Substitutions in an antibody Fv directed at ribosomal protein uL22

The site on large ribosomal subunit protein uL22 from Syntrophus aciditrophicus posed a problem of mixed chemistry. Nonpolar helical side chains lay among charges of both signs, next to a largely polar loop, so a binder had to cover hydrocarbon without stranding charged groups. All structures and changes in binding described here came from a computational model that scored predicted interfaces, and none was measured.

Target sequence: MEAKATAKYIRISPQKARLVVDLIRGKKVDDAREILNYSRKRSGQIVGKVLKSAFANAVQNPNIDEKILFVKEIFVDQGPSMKRWRARAQGRAASIKKRMSHITVILDEK

Starting Fv: VH: EVQLVESGGGLVQPGGSLRLSCAASEITISNYLMRWVRQAPGKGLEWVSDISLRGHTYYADSVKGRFSISRDNSKNTMYLQMSDLRAEDTAVYYCAREPRRRGEGKAVWGQGTTVTVSS VL: DIQMTQSPASLSASVGDRVTISCQASQDVIWRLNWYQHKPGRAPKLLIFDSNNLQTGVPSRFSGSGSGTHFTLTISSLQPEDIATYYCLQAFGYTSTFGGGTKVEIK

Predicted structure:
């Protein structure tokens, strides 16, 4: 009995997102929520929202025991990049890439 | 009509034991999370214990290690085994089944059974 | 354990008044927050489950809102039969926790 949520096109680099995602892989939902609350980083808030969405999907199934849900799988895929322009000392703008992420959380009963 | 009826309350000395029962009719209790809630005289409501549909049990810190929740599916009855009873366990004890989502019907509470722990 | 701070502890209002009761959780409980009405000598009555779902048979003057750590119960037009003590309950973590209650009286 798996429950899943994916947030796509999140303006956070995959590297930054993976640092937080790795902290909660395999944790029970209650423990994962506490870890994310303590994080105080924007990435923790973003992953927390995806976790909440997966939990909401899980509790729609009357056969799931929500108190034993754990993060069975969680991963970050690279999304498209966005270009930004930044001024340079030579009086010219230079492009920089801003990377995006897709974050997936899969919950199951442990 | 769905009903929950508690029984087994009474007067008991400190350190004693009691077993409360919650008999259900017109509902199969193994399909739901079932709950015990108590209210001491002059105090607010206090959650005591849950038993999940998978049979996992959860307890308030104040009763952990002393109380044990269980169910007998053949009798459609939930139990709360209370041991090492203390004065602060004096309360009216309610059993309940509550909806977790739309469409699970109306919440059902028993009438309560009174436990008095006194020397 | 998740602590629930309920306010006010008591209030008095006139019939027809709008009444708002709040609960603050020490940790994010998402939307797993229920509201109960309790009258002496009676079993508690579920009013609202999961923050904003009105239980069957509860008058529409009752409503709930909030998520995360801050939640409110609103009675849009207080009636004499609404004299009771109101409780919130968080139902997210391994344990559940009631707020301290709010006693509502008519002036």
């Amino acid at each position: 009995m798996e429950a899943k949520a994916t947030a796509k096109y999140i303006r956070i680099s995959p590297q930054k997102a993976r640092l937080v995602v790795d902290l909660i892989r395999g944790k029970k939902v209650d423990d994962a929520r506490e870890i994310l609350n303590y994080s105080r980083k924007r990435s923790g808030q973003i992953v927390g929202k995806v976790l909440k969405s997966a939990f909401a999907n899980a509790v729609q199934n009357p056969n799931i025991d929500e108190k034993i849900l754990f993060v069975k799988e969680i991963f970050v895929d690279q999304g498209p990049s966005m270009k930004r322009w930044r001024a340079r000392a030579q009086g010219r703008a230079a492009s920089i890439k801003k990377r995006m992420s897709h974050i997936t959380v899969i919950l199951d009963e442990k | 009509e769905v009903q929950l009826v508690e029984s087994g309350g009474g007067l008991v000395q400190p350190g004693g034991s009691l077993r409360l029962s919650c008999a259900a009719s017109e509902i199969t209790i193994s399909n739901y999370l079932m709950r015990w809630v108590r209210q001491a005289p002059g105090k607010g409501l206090e959650w005591v214990s849950d038993i999940s549909l998978r049979g996992h049990t959860y307890y308030a810190d104040s009763v952990k290690g002393r109380f044990s929740i269980s169910r007998d599916n053949s009798k459609n009855t939930m139990y709360l085994q209370m041991s090492d009873l203390r004065a602060e366990d004096t309360a009216v004890y309610y059993c309940a089944r509550e909806p977790r989502r739309r469409g699970e019907g109306k919440a059902v509470w028993g009438q309560g059974t009174t436990v008095t722990v006194s020397s | 354990d998740i602590q629930m701070t309920q306010s006010p502890a008591s209030l008095s209002a006139s019939v027809g008044d709008r009444v708002t009761i709040s609960c603050q959780a020490s940790q994010d409980v998402i939307w797993r927050l229920n509201w109960y009405q309790h009258k002496p000598g009676r079993a508690p009555k579920l009013l609202i489950f999961d923050s904003n779902n009105l239980q069957t048979g509860v008058p529409s003057r009752f409503s709930g809102s909030g998520s995360g750590t801050h939640f409110t119960l609103t009675i849009s037009s207080l009636q004499p039969e609404d004299i009771a003590t109101y409780y919130c309950l968080q139902a997210f973590g391994y344990t559940s926790t009631f707020g301290g209650g709010t006693k509502v009286e008519i002036k």

Numbering was sequential along each chain, without an antibody numbering scheme. Binder residues carry the prefix VH or VL, and unprefixed residues belong to the target. Each design was made from, and compared with, the best one so far, called the template.

(1) VL R32Y weakened the modelled interaction. In CDR-L1, the arginine had lain against F55 and formed a salt bridge with E66. Tyrosine could not supply that charge, but the variant had no reliable pose in which to check the consequences.

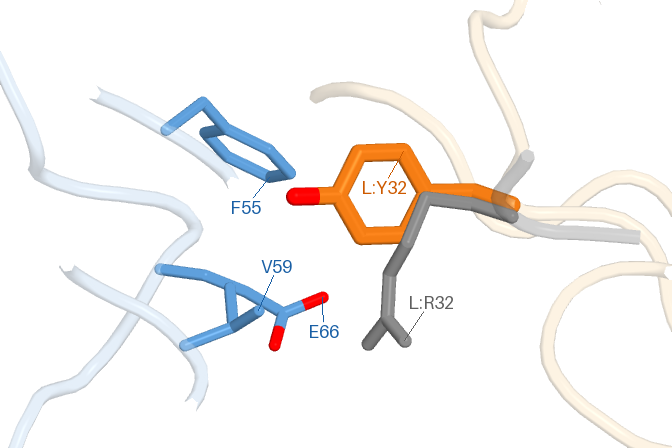
VL R32Y overlaid on the template's pose near F55, V59 and E66, with the old side chain gray, the new one orange and target residues blue, as in all close-ups. Dashes in these pictures mark polar contacts in a single prediction; only those that persist from model to model count as bonds in the text.

(2) Combining VH H56G, VH E98S, VL R32F and VL Y94L left the modelled interaction about the same. VL F32 gave up the E66 salt bridge but covered F55 and V59. VL L94 kept the tyrosine's D30 contact and backbone hydrogen bond to K67, while losing K28. VH G56 no longer reached I68, and VH position 98 had no steady contact before or after. Gains and losses may have cancelled, and the template was kept.

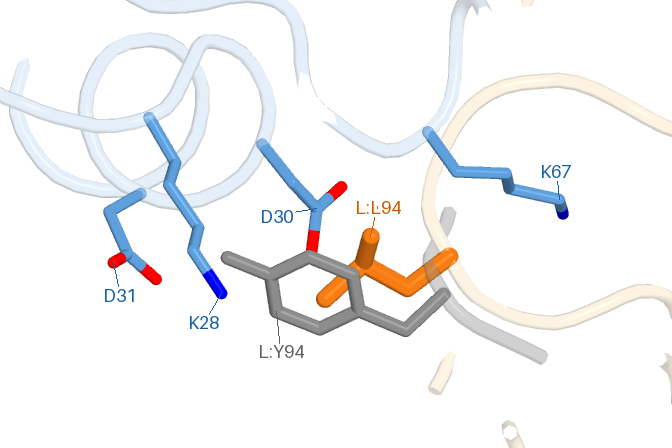
VL Y94L with K28, D30, D31 and K67.

(3) With VL F92W, the score was essentially unchanged. This CDR-L3 phenylalanine had rested on V29, D30, R33 and F55, and tryptophan retained all but D30. The larger ring apparently fitted without adding anything, and it was not adopted.

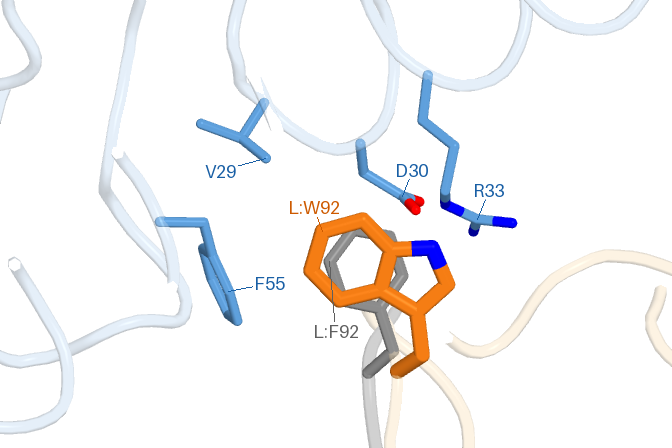
VL F92W with V29, D30, R33 and F55.

(4) VL G93K was inferior by the score. The CDR-L3 glycine had only grazed D30 and K67. Lysine might have paired with the acid, but it would also have brought a positive charge near K67. No dependable pose emerged to show what happened.

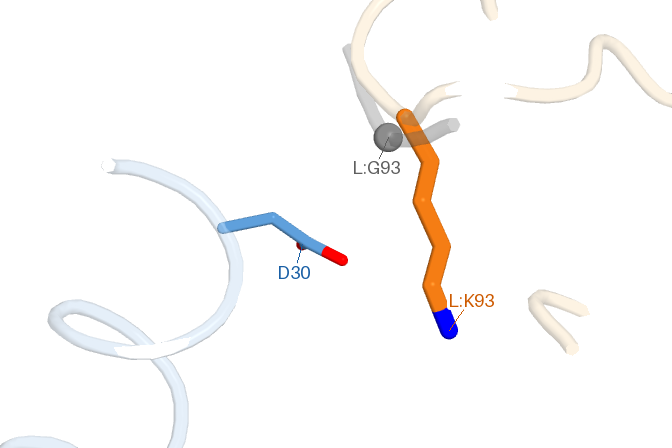
VL G93K beside D30.

(5) The modelled interaction also became weaker with VL G93N, and the complex could not be placed with confidence. Because asparagine is neutral, charge repulsion could not explain both results at this position. A polar group may have been costly to bury between the glycine's neighbours, D30 and K67.

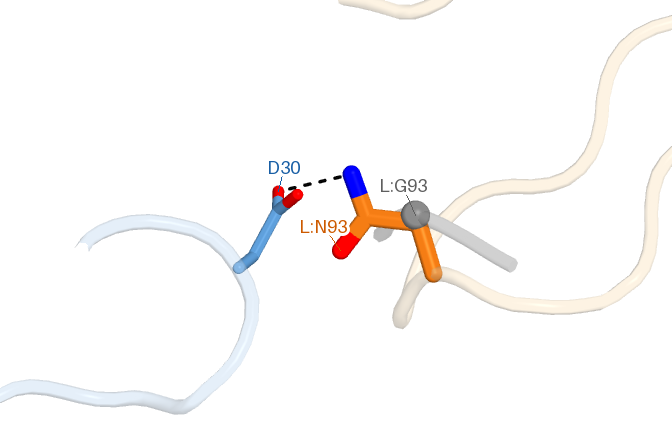
VL G93N beside D30.

(6) A design carrying VH R100F, VH R101F, VL R32Q and VL S96P was inferior by the score. The CDR-H3 arginines had donated hydrogen bonds to the target backbone, VH R100 at P62 and I64 and VH R101 at Q60, which phenyl rings cannot do. The charge facing E66 was also removed, and proline replaced a serine at the edge of K67. The pose was uncertain, and no single substitution could be blamed.

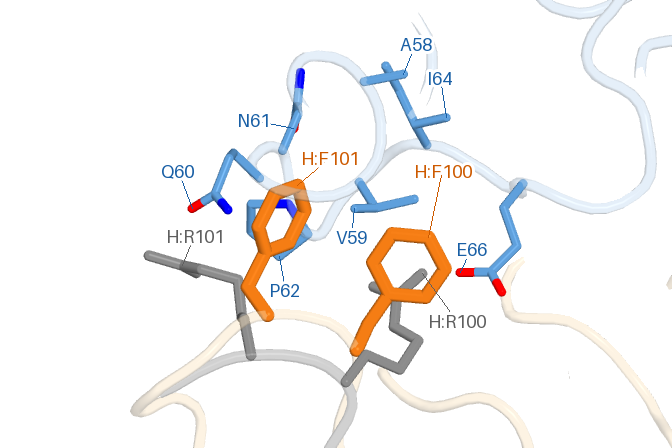
VH R100F and VH R101F overlaid on the template's pose near A58, V59, Q60, N61, P62, I64 and E66.

(7) Together, VH L53T, VL D28Q, VL I30L and VL F92R gave a weaker modelled interaction. In the template, VH L53 had touched N63, VL D28 had paired with K52, and VL I30 had contacted K52 and F55. Replacing VL F92 with a cation near R33 was one plausible liability, but the model settled on no clear arrangement.

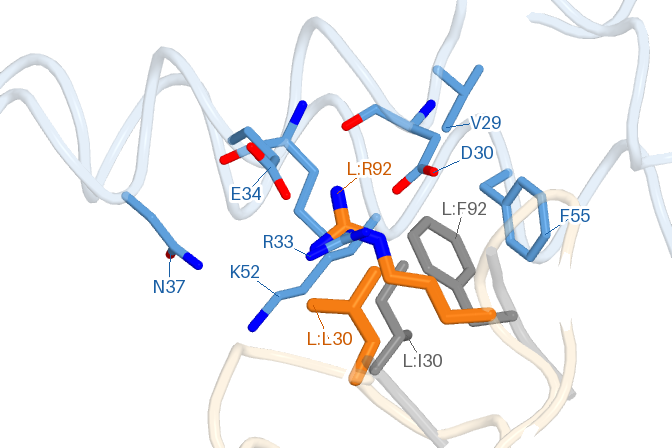
VL F92R and VL I30L overlaid on the template's pose near V29, D30, R33, E34, N37, K52 and F55.

(8) VL R32F alone weakened the modelled interaction and left the pose unresolved. As with tyrosine, losing the E66 salt bridge was a possible cause. The same phenylalanine had been tolerated in design 2, however, so the cost of removing this charge seemed to depend on the surrounding residues.

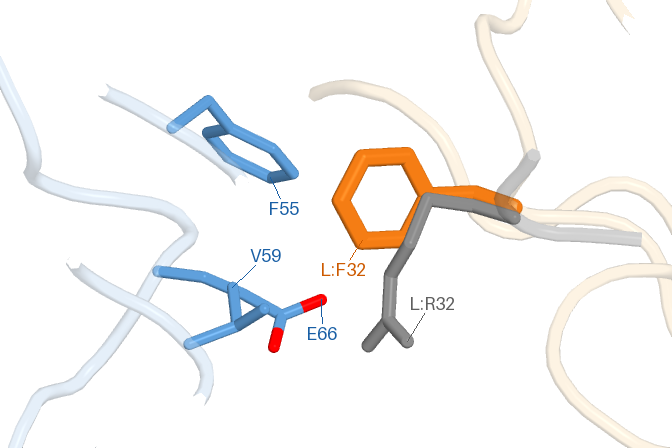
VL R32F overlaid on the template's pose near F55, V59 and E66.

(9) The set VH D50T, VH S52N, VH L53F and VL D28E proved inferior by the score. It altered a CDR-H2 stretch in which VH D50 had paired with K67, VH S52 had hydrogen-bonded to D65 and VH L53 had met N63. It also lengthened the acid facing K52. Lost charge pairing or crowding could have contributed, but no trustworthy pose was available to separate them.

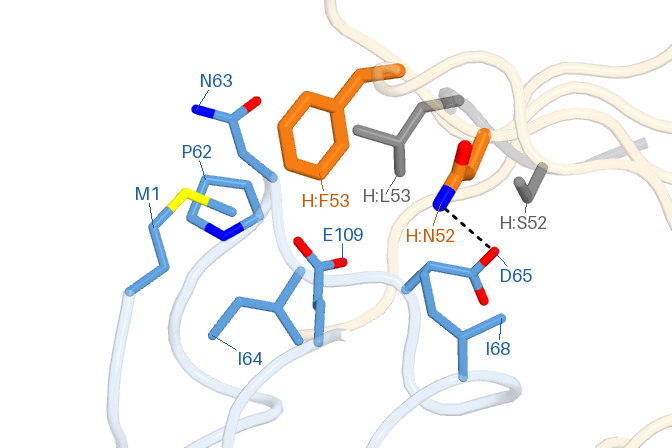
VH L53F and VH S52N with M1, P62, N63, I64, D65, I68 and E109.

(10) VL I30W made the modelled interaction much stronger. Isoleucine had reached only K52 and F55, whereas tryptophan also contacted V29, R33 and L51. The broad indole probably filled a nonpolar patch between the helices, flanked by the hydrocarbon stems of R33 and K52. The gain came despite loss of the salt bridge between VL D28 and K52. This design became the template.

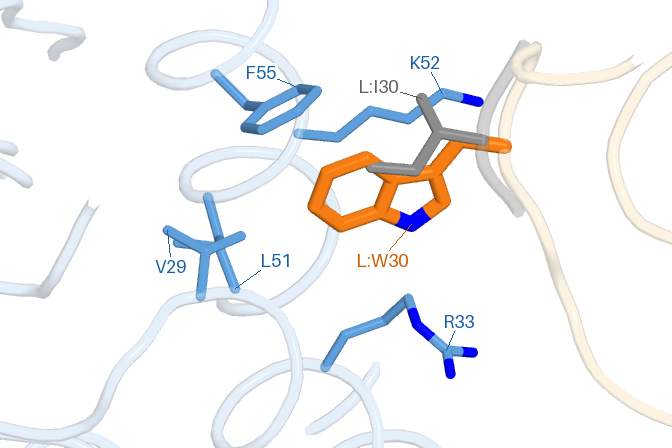
VL I30W with V29, R33, L51, K52 and F55.

(11) VL G93M was superior by the score and was carried forward. Where glycine had made little contact, methionine lay against F55 and K67, with a backbone hydrogen bond to K67. VH R100 also gained a salt bridge with E66. A flexible, nonpolar chain seemed to suit this space better than lysine or asparagine, although those had been tested before VL W30 was present.

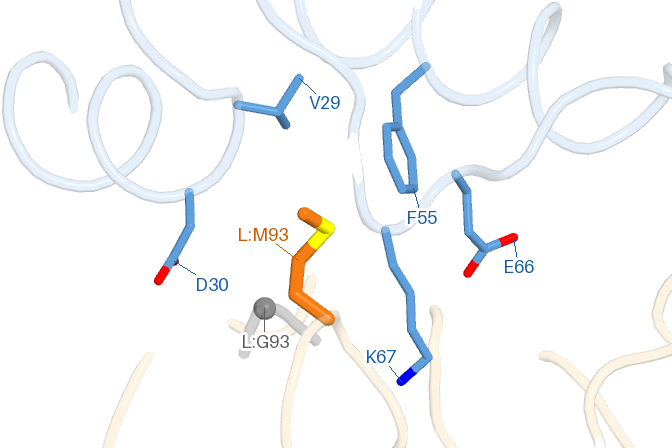
VL G93M with V29, D30, F55, E66 and K67.

(12) The modelled interaction became weaker with VH D50S, VH R54K, VL R32H and VL F92M. VH K54 preserved the arginine's salt bridge with E109 and its hydrogen bonds to N63 and D65. In contrast, VH S50 lost the salt bridge with K67, VL H32 touched F55 but lost the one with E66, and VL M92 kept R33 but not D30. These losses plausibly added up, though none was isolated.

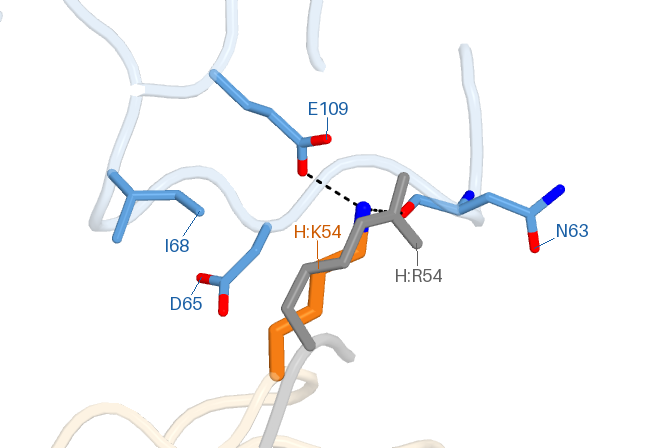
VH R54K with N63, D65, I68 and E109.

(13) VL W31F left the modelled interaction about level. Phenylalanine kept the tryptophan's contacts with F55 and A56 and relinquished K52, while neighbouring VL R32 gained F55 and V59. The smaller ring appeared sufficient on this helix face, but the template was not replaced.

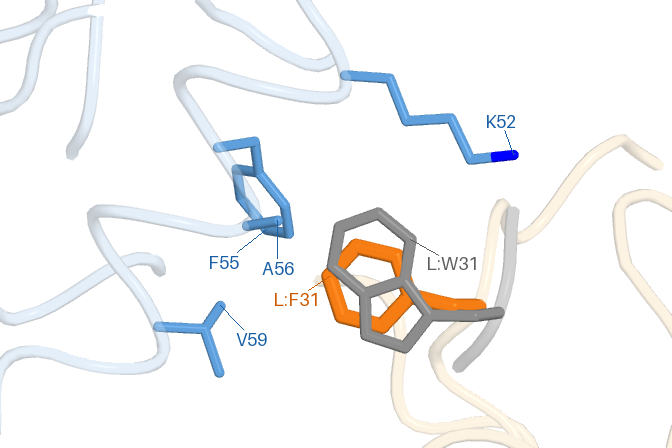
VL W31F with K52, F55, A56 and V59.

(14) With VH L53H, VH Y58F, VL W31F and VL R32K, the modelled interaction grew stronger. Leucine at VH position 53 had lain against N63 and D65. Histidine instead contacted P62 and D65 and hydrogen-bonded to the backbone of P62 and I64, a polar fit suited to an exposed loop. VH F58 added I68 to the tyrosine's K67 contact, VL F31 covered F55, A56 and V59, and VL K32 touched F55 while keeping the E66 salt bridge. The gain could not be assigned to one substitution, and all four entered the template.

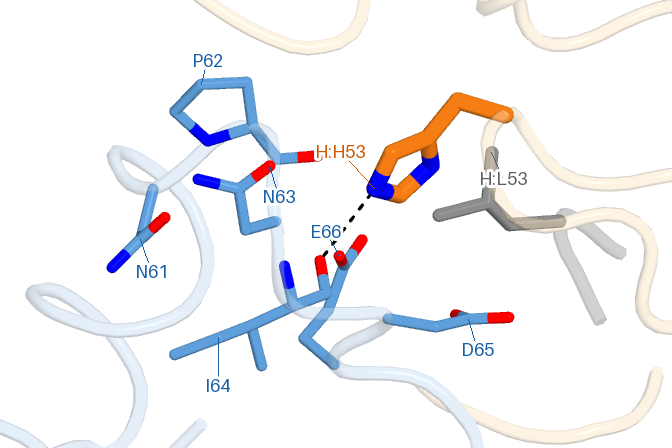
VH L53H with N61, P62, N63, I64, D65 and E66.

(15) VH F58A was far inferior by the score. The CDR-H2 ring had covered K67 and I68, whereas alanine scarcely reached K67, and VH H53 lost its hydrogen bond to I64. The ring probably both buried nonpolar surface and steadied nearby contacts. This showed the value of a large side chain here, without establishing that phenylalanine surpassed tyrosine.

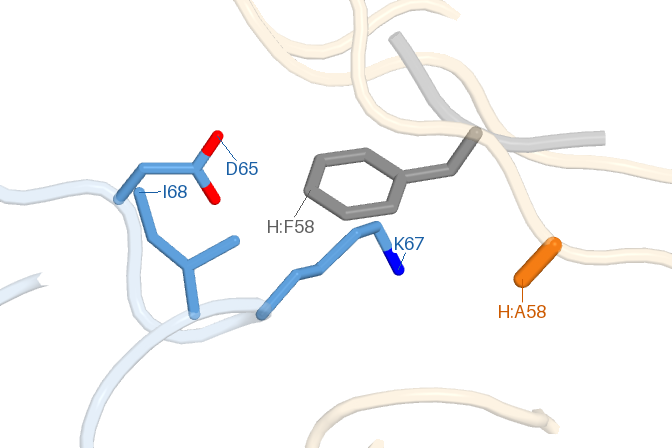
VH F58A with D65, K67 and I68.

(16) VL F92Q made the modelled interaction much weaker. Phenylalanine had contacted D30, R33 and F55, but glutamine retained only R33, and VL D28 lost its hydrogen bond to N37. Together with the tolerance of tryptophan in design 3, this suggested that the position needed a broad aromatic face, which a polar amide could not provide.

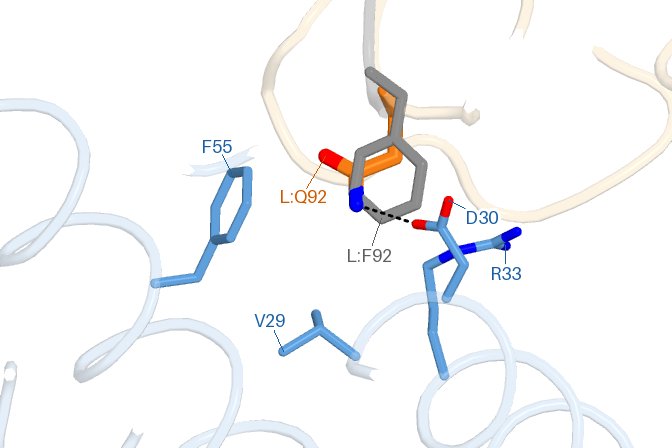
VL F92Q with V29, D30, R33 and F55.

(17) The reversion VL K32R made little difference to the score. Arginine kept the F55 contact and E66 salt bridge and also reached V59, while elsewhere the pairing of VH D50 with K67 was lost. Either cation apparently served, making the lysine an unlikely source of the gain in design 14. The template retained it.

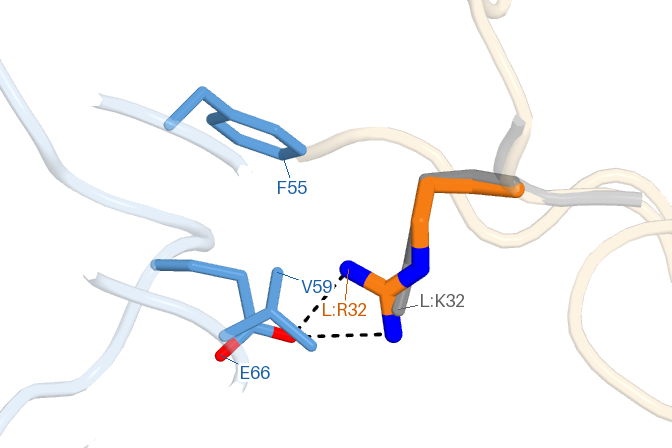
VL K32R with F55, V59 and E66.

(18) After VL A91L, the modelled interaction was much as before. The CDR-L3 alanine had been at the fringe of K67. Leucine formed a backbone hydrogen bond to that residue but added no side-chain packing, and VL M93 lost contact with F55. The extra bulk brought no evident benefit and was not kept.

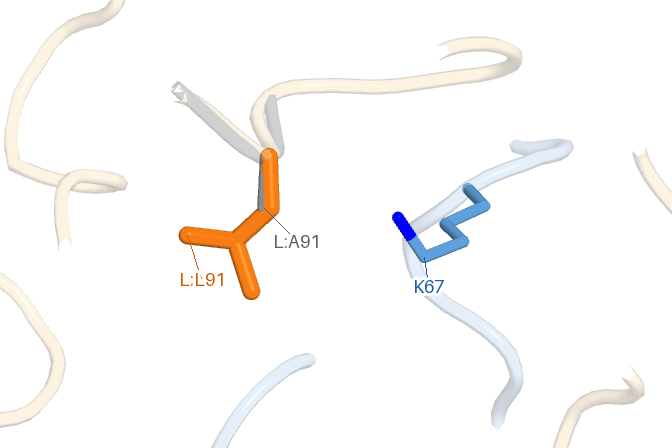
VL A91L beside K67.

The best design overall was design 14, which carried VH L53H and Y58F and VL I30W, W31F, R32K and G93M. Its interface was predicted with confidence, and its modelled interaction was much stronger than that of the starting Fv.

Final Fv: VH: EVQLVESGGGLVQPGGSLRLSCAASEITISNYLMRWVRQAPGKGLEWVSDISHRGHTFYADSVKGRFSISRDNSKNTMYLQMSDLRAEDTAVYYCAREPRRRGEGKAVWGQGTTVTVSS VL: DIQMTQSPASLSASVGDRVTISCQASQDVWFKLNWYQHKPGRAPKLLIFDSNNLQTGVPSRFSGSGSGTHFTLTISSLQPEDIATYYCLQAFMYTSTFGGGTKVEIK

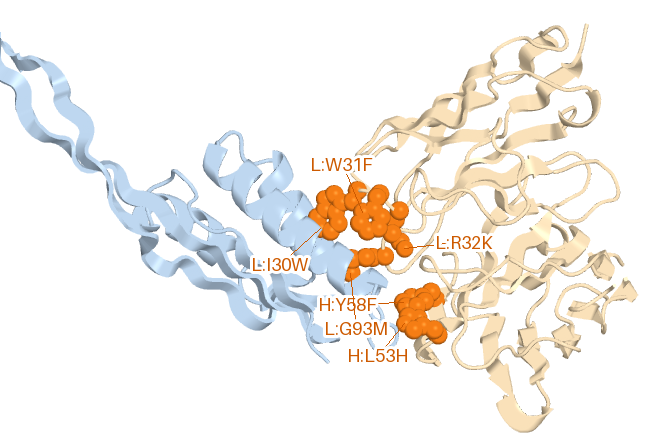
The whole final complex, with the target pale blue, the binder pale orange and side chains that differ from the start as orange spheres.

The predictions favoured broad nonpolar coverage around F55: tryptophan at VL 30 reaching V29 and L51, an aromatic ring at VL 92, methionine at VL 93, and either phenylalanine or tryptophan at VL 31. A ring at VH 58 over K67 and I68 provided another anchor. Around these, the model preferred lysine or arginine at VL 32 facing E66. The best design also offered hydrogen-bond donors to the target backbone from VH H53, R54 and R100, and paired VH D50 with K67, although these were not tested singly. The predictions argued against polar side chains at VL 92 or 93, truncation at VH 58, and an aromatic ring in place of the VL 32 cation on its own. Added bulk was favoured where it reached uncovered nonpolar surface, and was otherwise at best neutral.